# Reshaping a nanobody against an S24 family peptidase

The target, an S24 family peptidase from Litorimonas (possibly a single domain of it): MLSAIKVEGDSMSPTLCNGDYIVIIKPRSIRAGLIFVINHPRLGCIVKRLETIGESELWFKGDNPISTSSLKIGPVQQEMLRGRAILAITPKGIKRL

The starting nanobody: EVQLQASGGGFVQPGGSLRLSCAASGYNSSLLLVGWFRQAPGKEREFVSAIMLAGDGRTYYADSVKGRFTISRDNSKNTVYLQMNSLRAEDTATYYCAPIQLVRLKPEDDYDYYWGQGTQVTVSS

Modelled complex:
């Protein structure tokens, strides 16, 4: 069964708004611009956009300009990725992510 | 666990029609949607259409299929259909149906999904 989770908070606004659902799959593709669910050791489970791929680490941001910066999130290891968000289910319809 | 089986694929000429079926043993009231997806060789799997299993049965379509494809369901048979009209060569793909369930995010889960077998649709002159 494909999994959808409810988006909490506004760190990905306007791409994802509080109360939207996202469909997530196993994160096989890792490219800048994709959106992931991260099991962060300090921040818990968060949803962020991949900004930069380093040699041994990944750097994420929220789409909301006032959200947590990539420096405050810190380096993310690939093993921390729980899912890739591929669809948003919103009041306006389903959009590709 | 719910198991879905897609069927009804085949060979068709451009402009033709096919109806795909997505039959389930064990649809339950916790499902959010049933979705149709497709994958052509060398391409990523893409969203085609979905139908809500609750309420009015709201439907969704990818822009590439709007006006040509119609998703519907028959609750008495636990079956979702995808009526595909005005088929084009670019619709050639393996088609999959998948149930979409709302879950609570858990740190130990990795959200792996096995797509199962699809049904081949080939649109060719």
């Amino acid at each position: 069964m494909l999994s959808a989770i409810k988006v909490e908070g506004d760190s990905m606004s306007p791409t994802l708004c509080n109360g939207d659902y996202i469909v997530i799959i196993k994160p096989r593709s890792i490219r800048a611009g994709l959106i992931f669910v991260i099991n962060h050791p300090r921040l818990g489970c968060i949803v962020k956009r991949l900004e930069t791929i380093g040699e041994s680490e990944l750097w994420f941001k929220g789409d909301n300009p006032i959200s947590t910066s990539s420096l405050k999130i810190g380096p993310v290891q690939q093993e921390m990725l729980r899912g890739r968000a591929i669809l948003a289910i919103t009041p306006k319809g389903i959009k590709r992510l | 666990e719910v198991q879905l089986q897609a069927s009804g694929g085949g060979f068709v000429q451009p402009g033709g029609s096919l109806r795909l079926s997505c039959a389930a043993s064990g649809y339950n009231s916790s499902l959010l949607l049933v979705g149709w997806f497709r994958q052509a060789p060398g391409k990523e799997r893409e969203f085609v259409s979905a139908i809500m299993l609750a309420g009015d049965g709201r439907t969704y379509y990818a822009d590439s299929v709007k006006g040509r494809f119609t998703i519907s369901r028959d609750n008495s048979k636990n079956t979702v259909y995808l009526q595909m009209n005005s088929l084009r060569a670019e619709d050639t793909a393996t088609y999959y149906c998948a149930p979409i369930q709302l879950v609570r995010l858990k740190p130990e889960d990795d959200y792996d999904y096995y797509w199962g077998q699809g049904t081949q649709v080939t649109v060719s002159s």

The site centres on the target's N-terminal strand, which pairs backbone to backbone with the binder's CDR3 loop. Further along, CDR3 reaches target Ile24, Lys26 and Arg82, while the framework covers target Leu2, Leu87 and Ile94.

All structures and binding outcomes here are computer predictions, not measurements. Each round makes substitutions in the best binder so far, called the reference. Numbering runs sequentially along each chain, without an antibody scheme.

## Round 1: Tyr111→Leu + Tyr114→Ser

In CDR3, Tyr111 rests on target Ser3, Ile24 and Arg82 and shares a backbone hydrogen bond with Lys26; Tyr114 has no lasting contact. Is this variant worth synthesizing for tighter binding? Likely yes: predicted binding improves, and it becomes the reference.

Leu111 sits on target Ile24 and Ile25, while Ser114 stays free. Leucine may suit this aliphatic patch, though either substitution could be responsible.

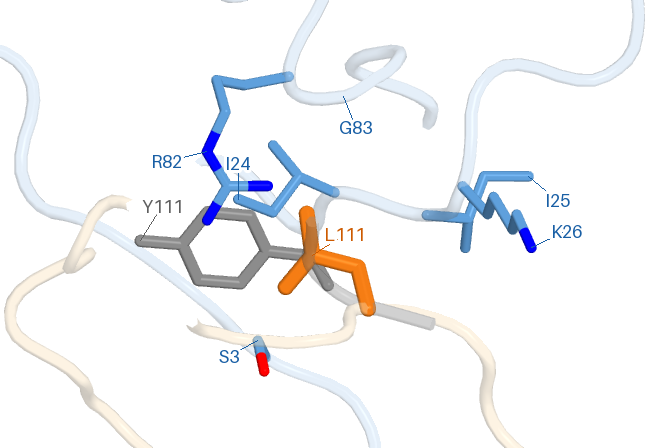
Tyr111→Leu near target Ile24, Ile25 and Arg82, with the old side chain gray, the new one orange and the target blue. Throughout, dashed lines are the polar contacts of just the one model drawn; the text follows the consensus of the predictions, so the two can differ.

## Round 2: Val103→Ile + Pro107→Phe + Tyr113→Asp

Val103 touches target Ser3 and pairs with Ala4's backbone, Pro107 grazes Arg82, and Tyr113 covers Met1 and Leu2. In which direction does this push predicted binding? Upward, so all three carry forward.

Ile103 adds target Ile5, and Phe107 meets Asn39. Asp113 lies against target Ile25 and Lys26, hydrogen-bonds to Lys26's backbone and forms a salt bridge with Arg28. Binder Ser114 now pairs with target Met1. An acid plausibly suits this basic loop, but its contribution is not isolated.

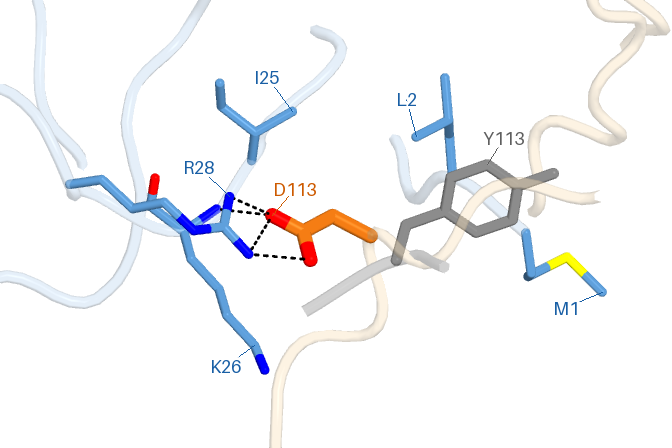
Tyr113→Asp with target Met1, Leu2, Lys26 and Arg28.

## Round 3: Pro99→Phe + Asp109→Gln

Pro99 touches target Met1 and pairs with Leu2; Asp109's backbone bonds to Arg82. Does this reduce predicted affinity? No, it leaves it about as it is, and the reference stands.

Both replacements keep those contacts, probably because the hydrogen bonds use the main chain.

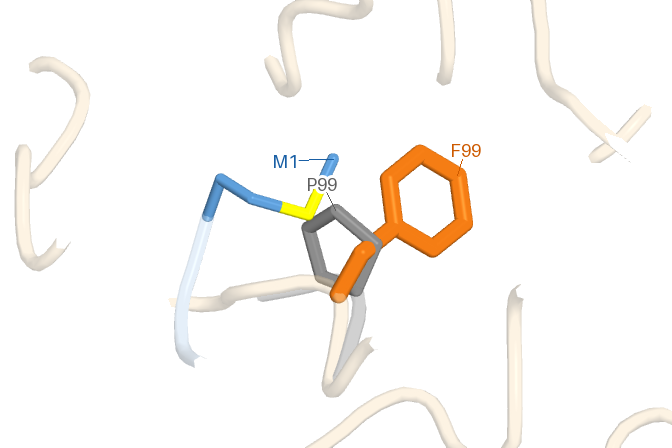
Pro99→Phe beside target Met1.

## Round 4: Ile100→Val + Leu102→Tyr + Leu105→Asp

Ile100 contacts target Leu2 and Val23, Leu102 meets Ile5 and Tyr21, and Leu105 nestles among Ile24, Val37 and Arg82. Is this one worth making? No, it is predicted to bind worse.

Tyr102 keeps its partners, but Val100 loses target Val23 and Asp105 holds nothing steadily. Lost hydrophobic packing is the likely cost.

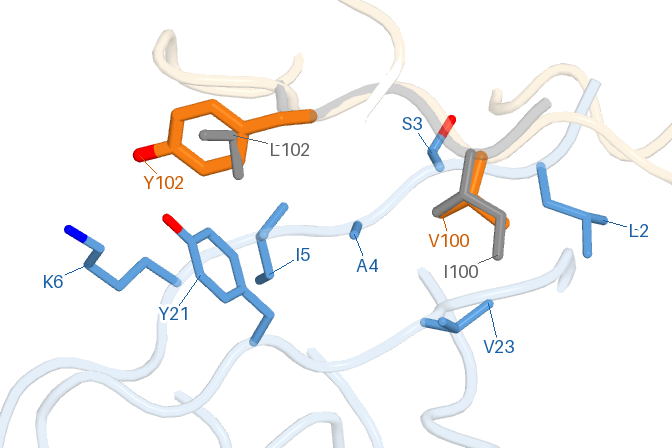
Leu102→Tyr and Ile100→Val near target Leu2, Ile5, Tyr21 and Val23.

## Round 5: Leu31→Phe + Leu33→Pro

In CDR1, Leu31 leans on target Met1 and Leu33 on Ile89. Which way does predicted binding move? Sharply downward.

Phe31 loses its contact, Pro33 only brushes target Ile89, and binder Leu32 leaves target Tyr21. Proline may distort CDR1, disturbing its neighbours too.

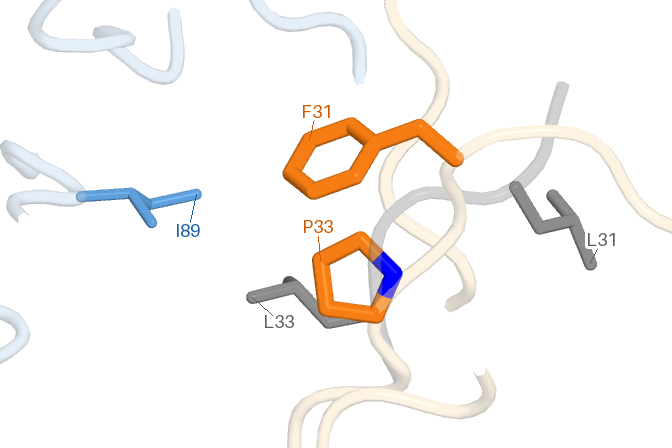
Leu31→Phe and Leu33→Pro near target Ile89, with the old binder overlaid on the new pose.

## Round 6: Leu32→Asn + Arg58→Pro + Ile103→Ser

Leu32 touches target Tyr21, CDR2's Arg58 hydrogen-bonds to Pro91's backbone, and Ile103 lies over Ser3 and Ile5. Is affinity expected to fall? Yes, by a wide margin.

Asn32 and Pro58 disengage, and Ser103 keeps only its backbone bond to target Ala4. Strand pairing seems unable to offset these side-chain losses.

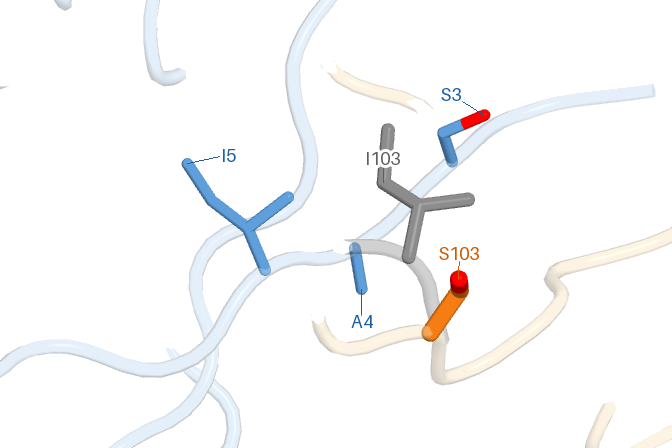
Ile103→Ser beside target Ser3, Ala4 and Ile5.

## Round 7: Ile103→Pro + Phe107→Trp + Leu111→Ile

Ile103 pairs with target Ala4, Phe107 touches Asn39, and Leu111 spans Ile24 to Lys26. Does this variant merit synthesis? No, predicted binding is far weaker.

Trp107 reaches target Ile5 and Cys45, and Ile111 adds Arg82. Pro103, however, has no amide hydrogen and loses the bond to target Ala4, which probably weakens the strand pairing.

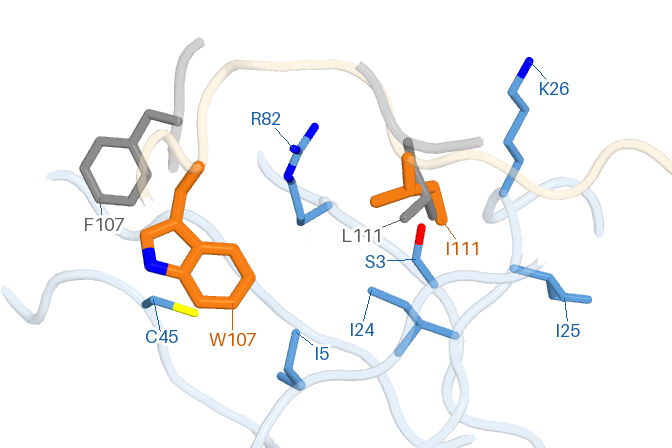
Leu111→Ile and Phe107→Trp among target Ile5, Ile24, Lys26, Cys45 and Arg82.

## Round 8: Ile100→Pro + Ile103→Leu + Leu105→Arg

These residues cover target Leu2 and Val23, Ser3 and Ile5, and Ile24, Val37 and Arg82, respectively. Where does predicted binding go? Steeply down.

No reliable bound arrangement emerges. Proline within the pairing strand and a positive charge near target Arg82 are both plausible causes.

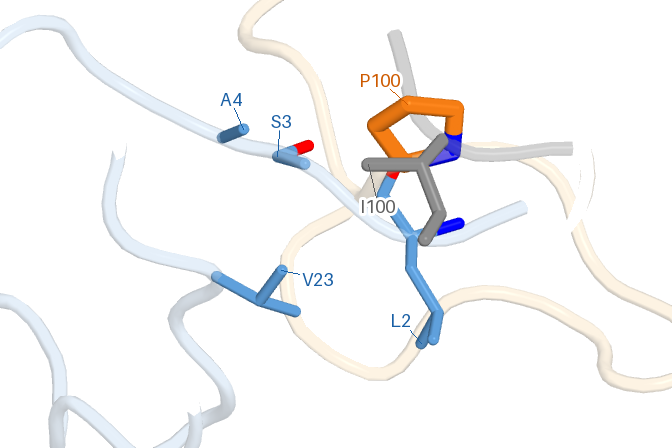
Ile100→Pro near target Leu2 and Val23, with the variant overlaid on the earlier pose.

## Round 9: Leu105→Tyr + Leu111→Ile + Asp113→Met

Both leucines touch target Ile24, and Asp113 engages Lys26 and Arg28. Does this lower computed affinity? Yes, greatly.

Tyr105 finds no stable partner, and Ile111 trades target Ile25 and Lys26 for Arg82. Met113 lies along target Ile24 to Lys26 and pairs with Met1, but cannot keep the salt bridge. That loss and the vacated leucine site at 105 probably both matter.

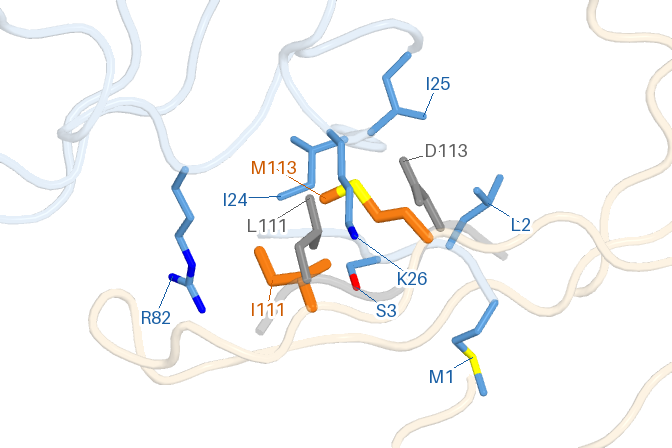
Asp113→Met and Leu111→Ile near target Met1, Ile24, Ile25 and Lys26.

## Round 10: Leu111→Asp + Asp112→Arg + Asp113→Tyr

Leu111 covers target Ile24 to Lys26, Asp112 touches Met1, and Asp113 pairs its charge with Arg28. Would this be worth synthesizing? No, it is predicted to bind much worse.

The complex cannot be modelled with confidence. Possibly the acid at 111 clashes with the isoleucine patch, while the other substitutions remove negative charge near the basic loop.

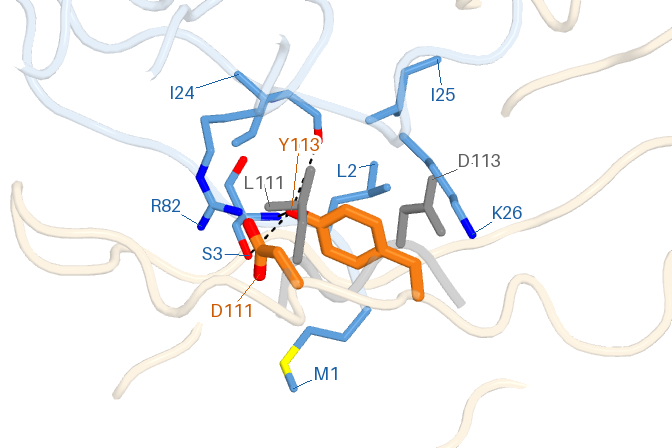
Asp113→Tyr and Leu111→Asp near target Ile24, Ile25, Lys26 and Arg82.

## Round 11: Ile100→Leu + Leu105→Gln + Asp112→Ile

Ile100 meets target Leu2 and Val23, Leu105 sits by Ile24, Val37 and Arg82, and Asp112 touches Met1. In which direction is binding predicted to shift? Far downward.

Leu100 keeps its partners, and Ile112 adds backbone bonds to target Ser3. Gln105 turns toward target Glu8 and Cys45 and bonds to Lys6's backbone. These polar gains apparently cannot replace leucine's packing.

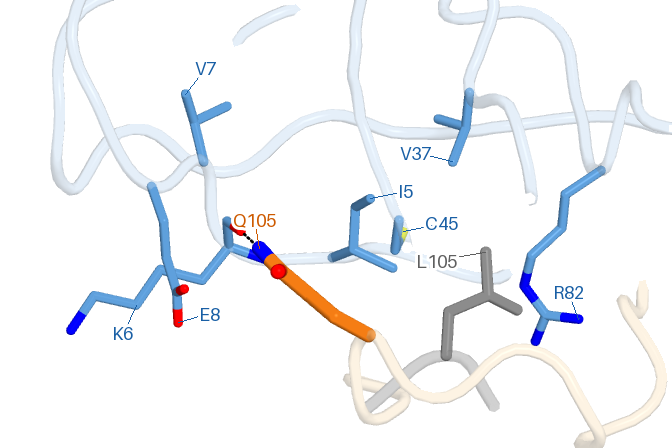
Leu105→Gln among target Lys6, Glu8, Val37 and Cys45.

## Round 12: Leu32→Phe + Arg58→Glu + Ile103→Phe

Leu32 contacts target Tyr21, Arg58 bonds to Pro91, and Ile103 covers Ser3 and Ile5. Does predicted affinity suffer? Yes, severely.

Phe32 adds target Ala4 and Ile89, and Phe103 keeps its contacts, but binder Leu102 loses target Ile5. Glu58 lets go, as an acid cannot donate arginine's hydrogen bond. That loss, or crowding by the rings, may explain the drop.

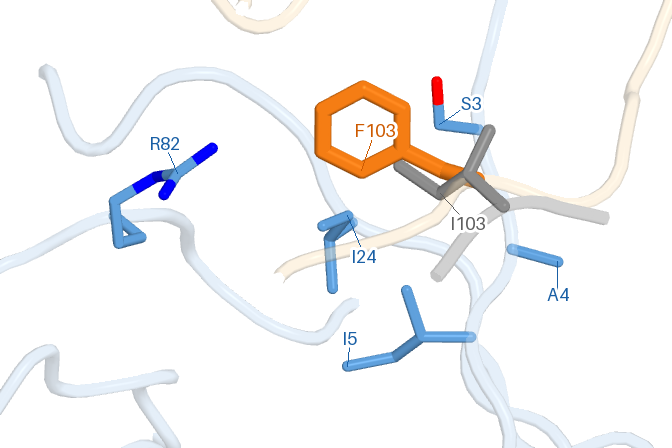
Ile103→Phe beside target Ser3, Ala4 and Ile5.

## Round 13: Asn28→Ser + Gly55→Arg + Gln101→Leu

Asn28 in CDR1 and Gly55 in CDR2 have no persistent contacts; Gln101 pairs with the backbone of target Leu2 and Ala4. Is this a candidate for synthesis? Likely yes: predicted binding is stronger, and it becomes the reference.

Ser28 stays free, and Arg55 hydrogen-bonds to target Tyr21. Leu101 keeps the pairing and rests on target Met1, which binder Leu31 releases. Either new contact could account for the gain.

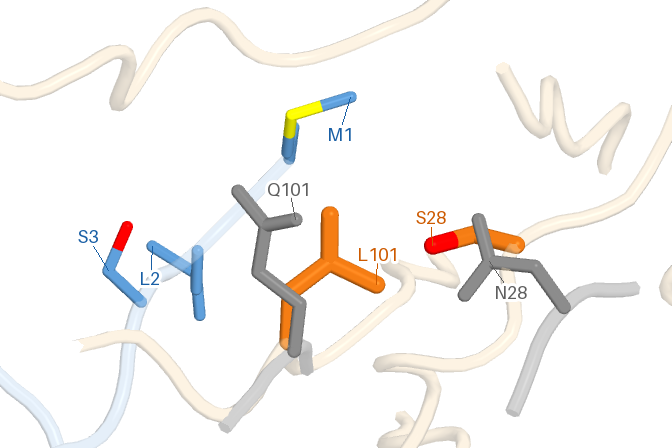
Gln101→Leu and Asn28→Ser, with target Met1, Leu2 and Ser3.

## Round 14: Pro99→Asn + Leu102→Met + Leu105→Asp

Pro99 touches target Met1, and Leu102 meets Ile5 and Tyr21. Leu105 now sits in a pocket of target Ile5, Ile24, Val37, Cys45 and Arg82. How does predicted binding respond? It falls steeply.

No dependable pose is found. As in round 4, a charge in place of Leu105's hydrophobic side chain is a likely contributor.

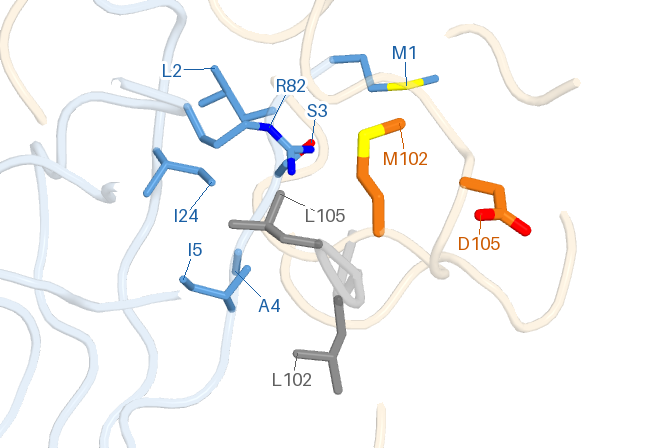
Leu105→Asp and Leu102→Met near target Ile5, Ile24 and Arg82, with the variant overlaid on the earlier pose.

## Round 15: Met52→Pro + Leu105→Val + Leu111→Tyr

CDR2's Met52 skims target Ile89, Leu105 fills its pocket, and Leu111 spans Ile24 to Lys26. Does this weaken modelled affinity? Yes, it does.

Tyr111 gains packing and hydrogen bonds, but Val105 reaches only target Ile5 and Cys45. Pro52 and binder Tyr60 both lose target Ile89. An underfilled pocket may outweigh tyrosine's extra contacts.

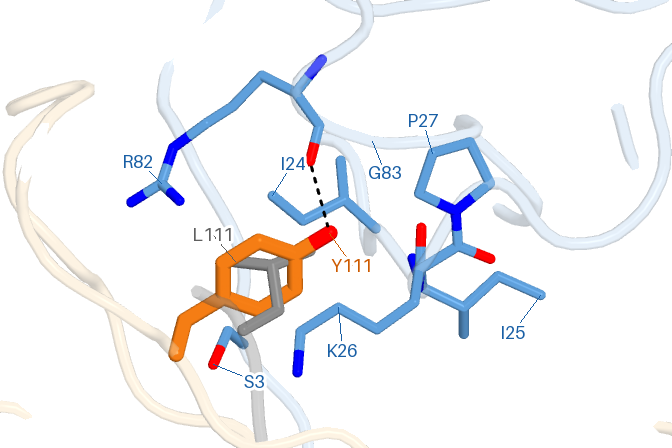
Leu111→Tyr among target Ser3, Ile24, Ile25, Lys26 and Arg82.

## Round 16: Leu33→Val + Leu105→Trp + Leu111→Gln

Leu33 rests on target Ile89, while Leu105 and Leu111 both touch Ile24. Is this worth making for tighter binding? No, it is expected to bind far worse.

Val33 nearly loses target Ile89, and Trp105 gives up Ile5 and Ile24, suggesting a poor fit. Gln111 keeps its partners but sets a polar group against isoleucines.

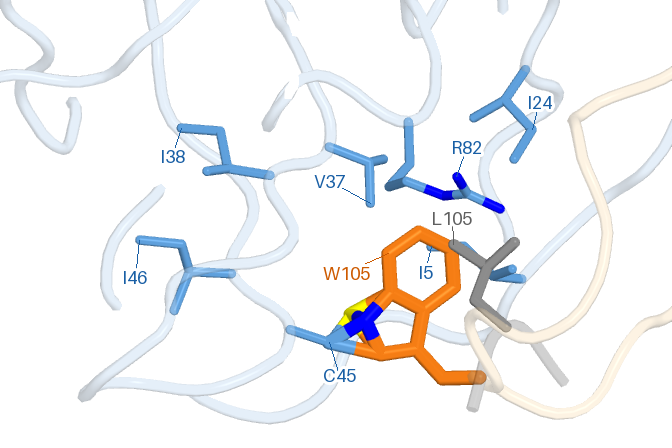
Leu105→Trp among target Ile5, Ile24, Val37, Cys45 and Arg82.

## Round 17: Asp109→Glu + Leu111→Trp + Asp113→Ser

Asp109's backbone bonds to target Arg82, Leu111 covers Ile24 to Lys26, and Asp113 holds Lys26 and Arg28. Which way does this push predicted binding? Strongly downward.

Glu109 and Ser113 detach, Trp111 keeps only target Ile25, and binder Leu105 loses much of its pocket. Added bulk and the missing salt bridge may together dislodge this stretch of CDR3.

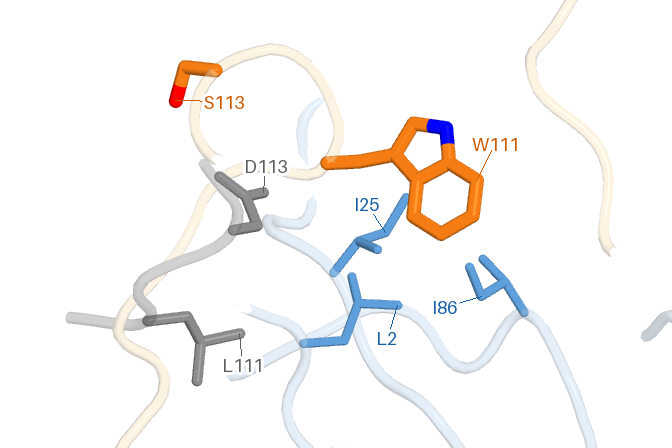
Leu111→Trp and Asp113→Ser near target Leu2, Ile25 and Ile86, with the old binder overlaid on the new pose.

## Round 18: Leu33→Asn + Leu102→Val + Leu111→Ser

These leucines cover target Ile89, Ile5 and Tyr21, and Ile24 to Lys26, respectively. Does predicted affinity drop? Yes, drastically.

The variant has no trustworthy placement on the target, perhaps because three hydrophobic contacts shrink or turn polar at once.

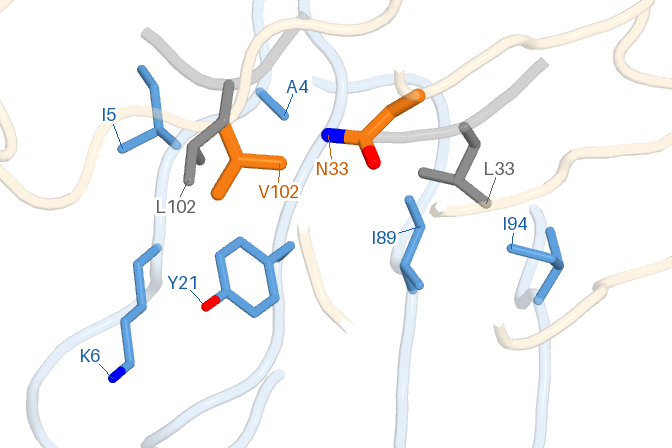
Leu102→Val and Leu33→Asn near target Ile5, Tyr21 and Ile89.

## The best design

The round 13 reference, carrying the substitutions of rounds 1, 2 and 13, has a confidently modelled interface and is predicted to bind far better than the start.

Its sequence: EVQLQASGGGFVQPGGSLRLSCAASGYSSSLLLVGWFRQAPGKEREFVSAIMLARDGRTYYADSVKGRFTISRDNSKNTVYLQMNSLRAEDTATYYCAPILLIRLKFEDDLDDSWGQGTQVTVSS

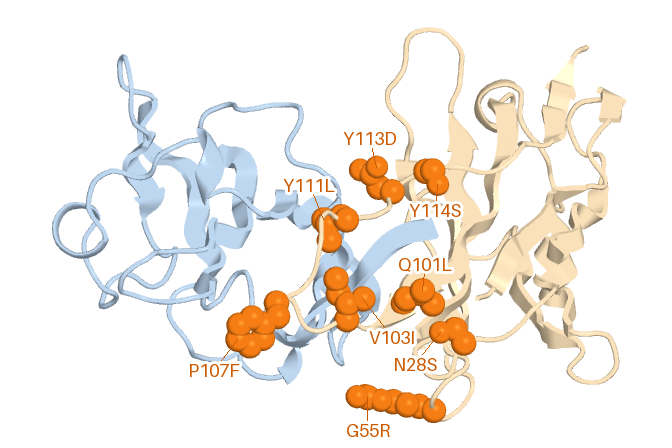
The whole complex, with the target pale blue, the binder pale orange and side chains that differ from the start as orange spheres.

## What this target wants

The predictions favor a CDR3 strand paired with target Leu2 and Ala4 through binder positions 99, 101 and 103, with aliphatic side chains from 100 to 103. They favor leucine at 105 in the pocket around target Val37, leucine at 111 on Ile24 and Ile25, and aspartate at 113 facing Lys26 and Arg28.

Around that core, the best design sets Leu32 and Arg55 against target Tyr21, Leu33 on Ile89, and Arg58 at Pro91's backbone. Framework aromatics at 37, 47, 60 and 115, never varied here, cover target Leu2, Leu87 and Ile94. Positions 99 and 109 tolerate the phenylalanine and glutamine tried together.

The predictions disfavor proline at 33, 100 or 103, charged, polar, smaller or bulkier replacements for Leu105, and removing Asp113 or Arg58. Because substitutions always come in groups, each preference is an inference, best supported at 105, where every variant replacing leucine is predicted to bind worse.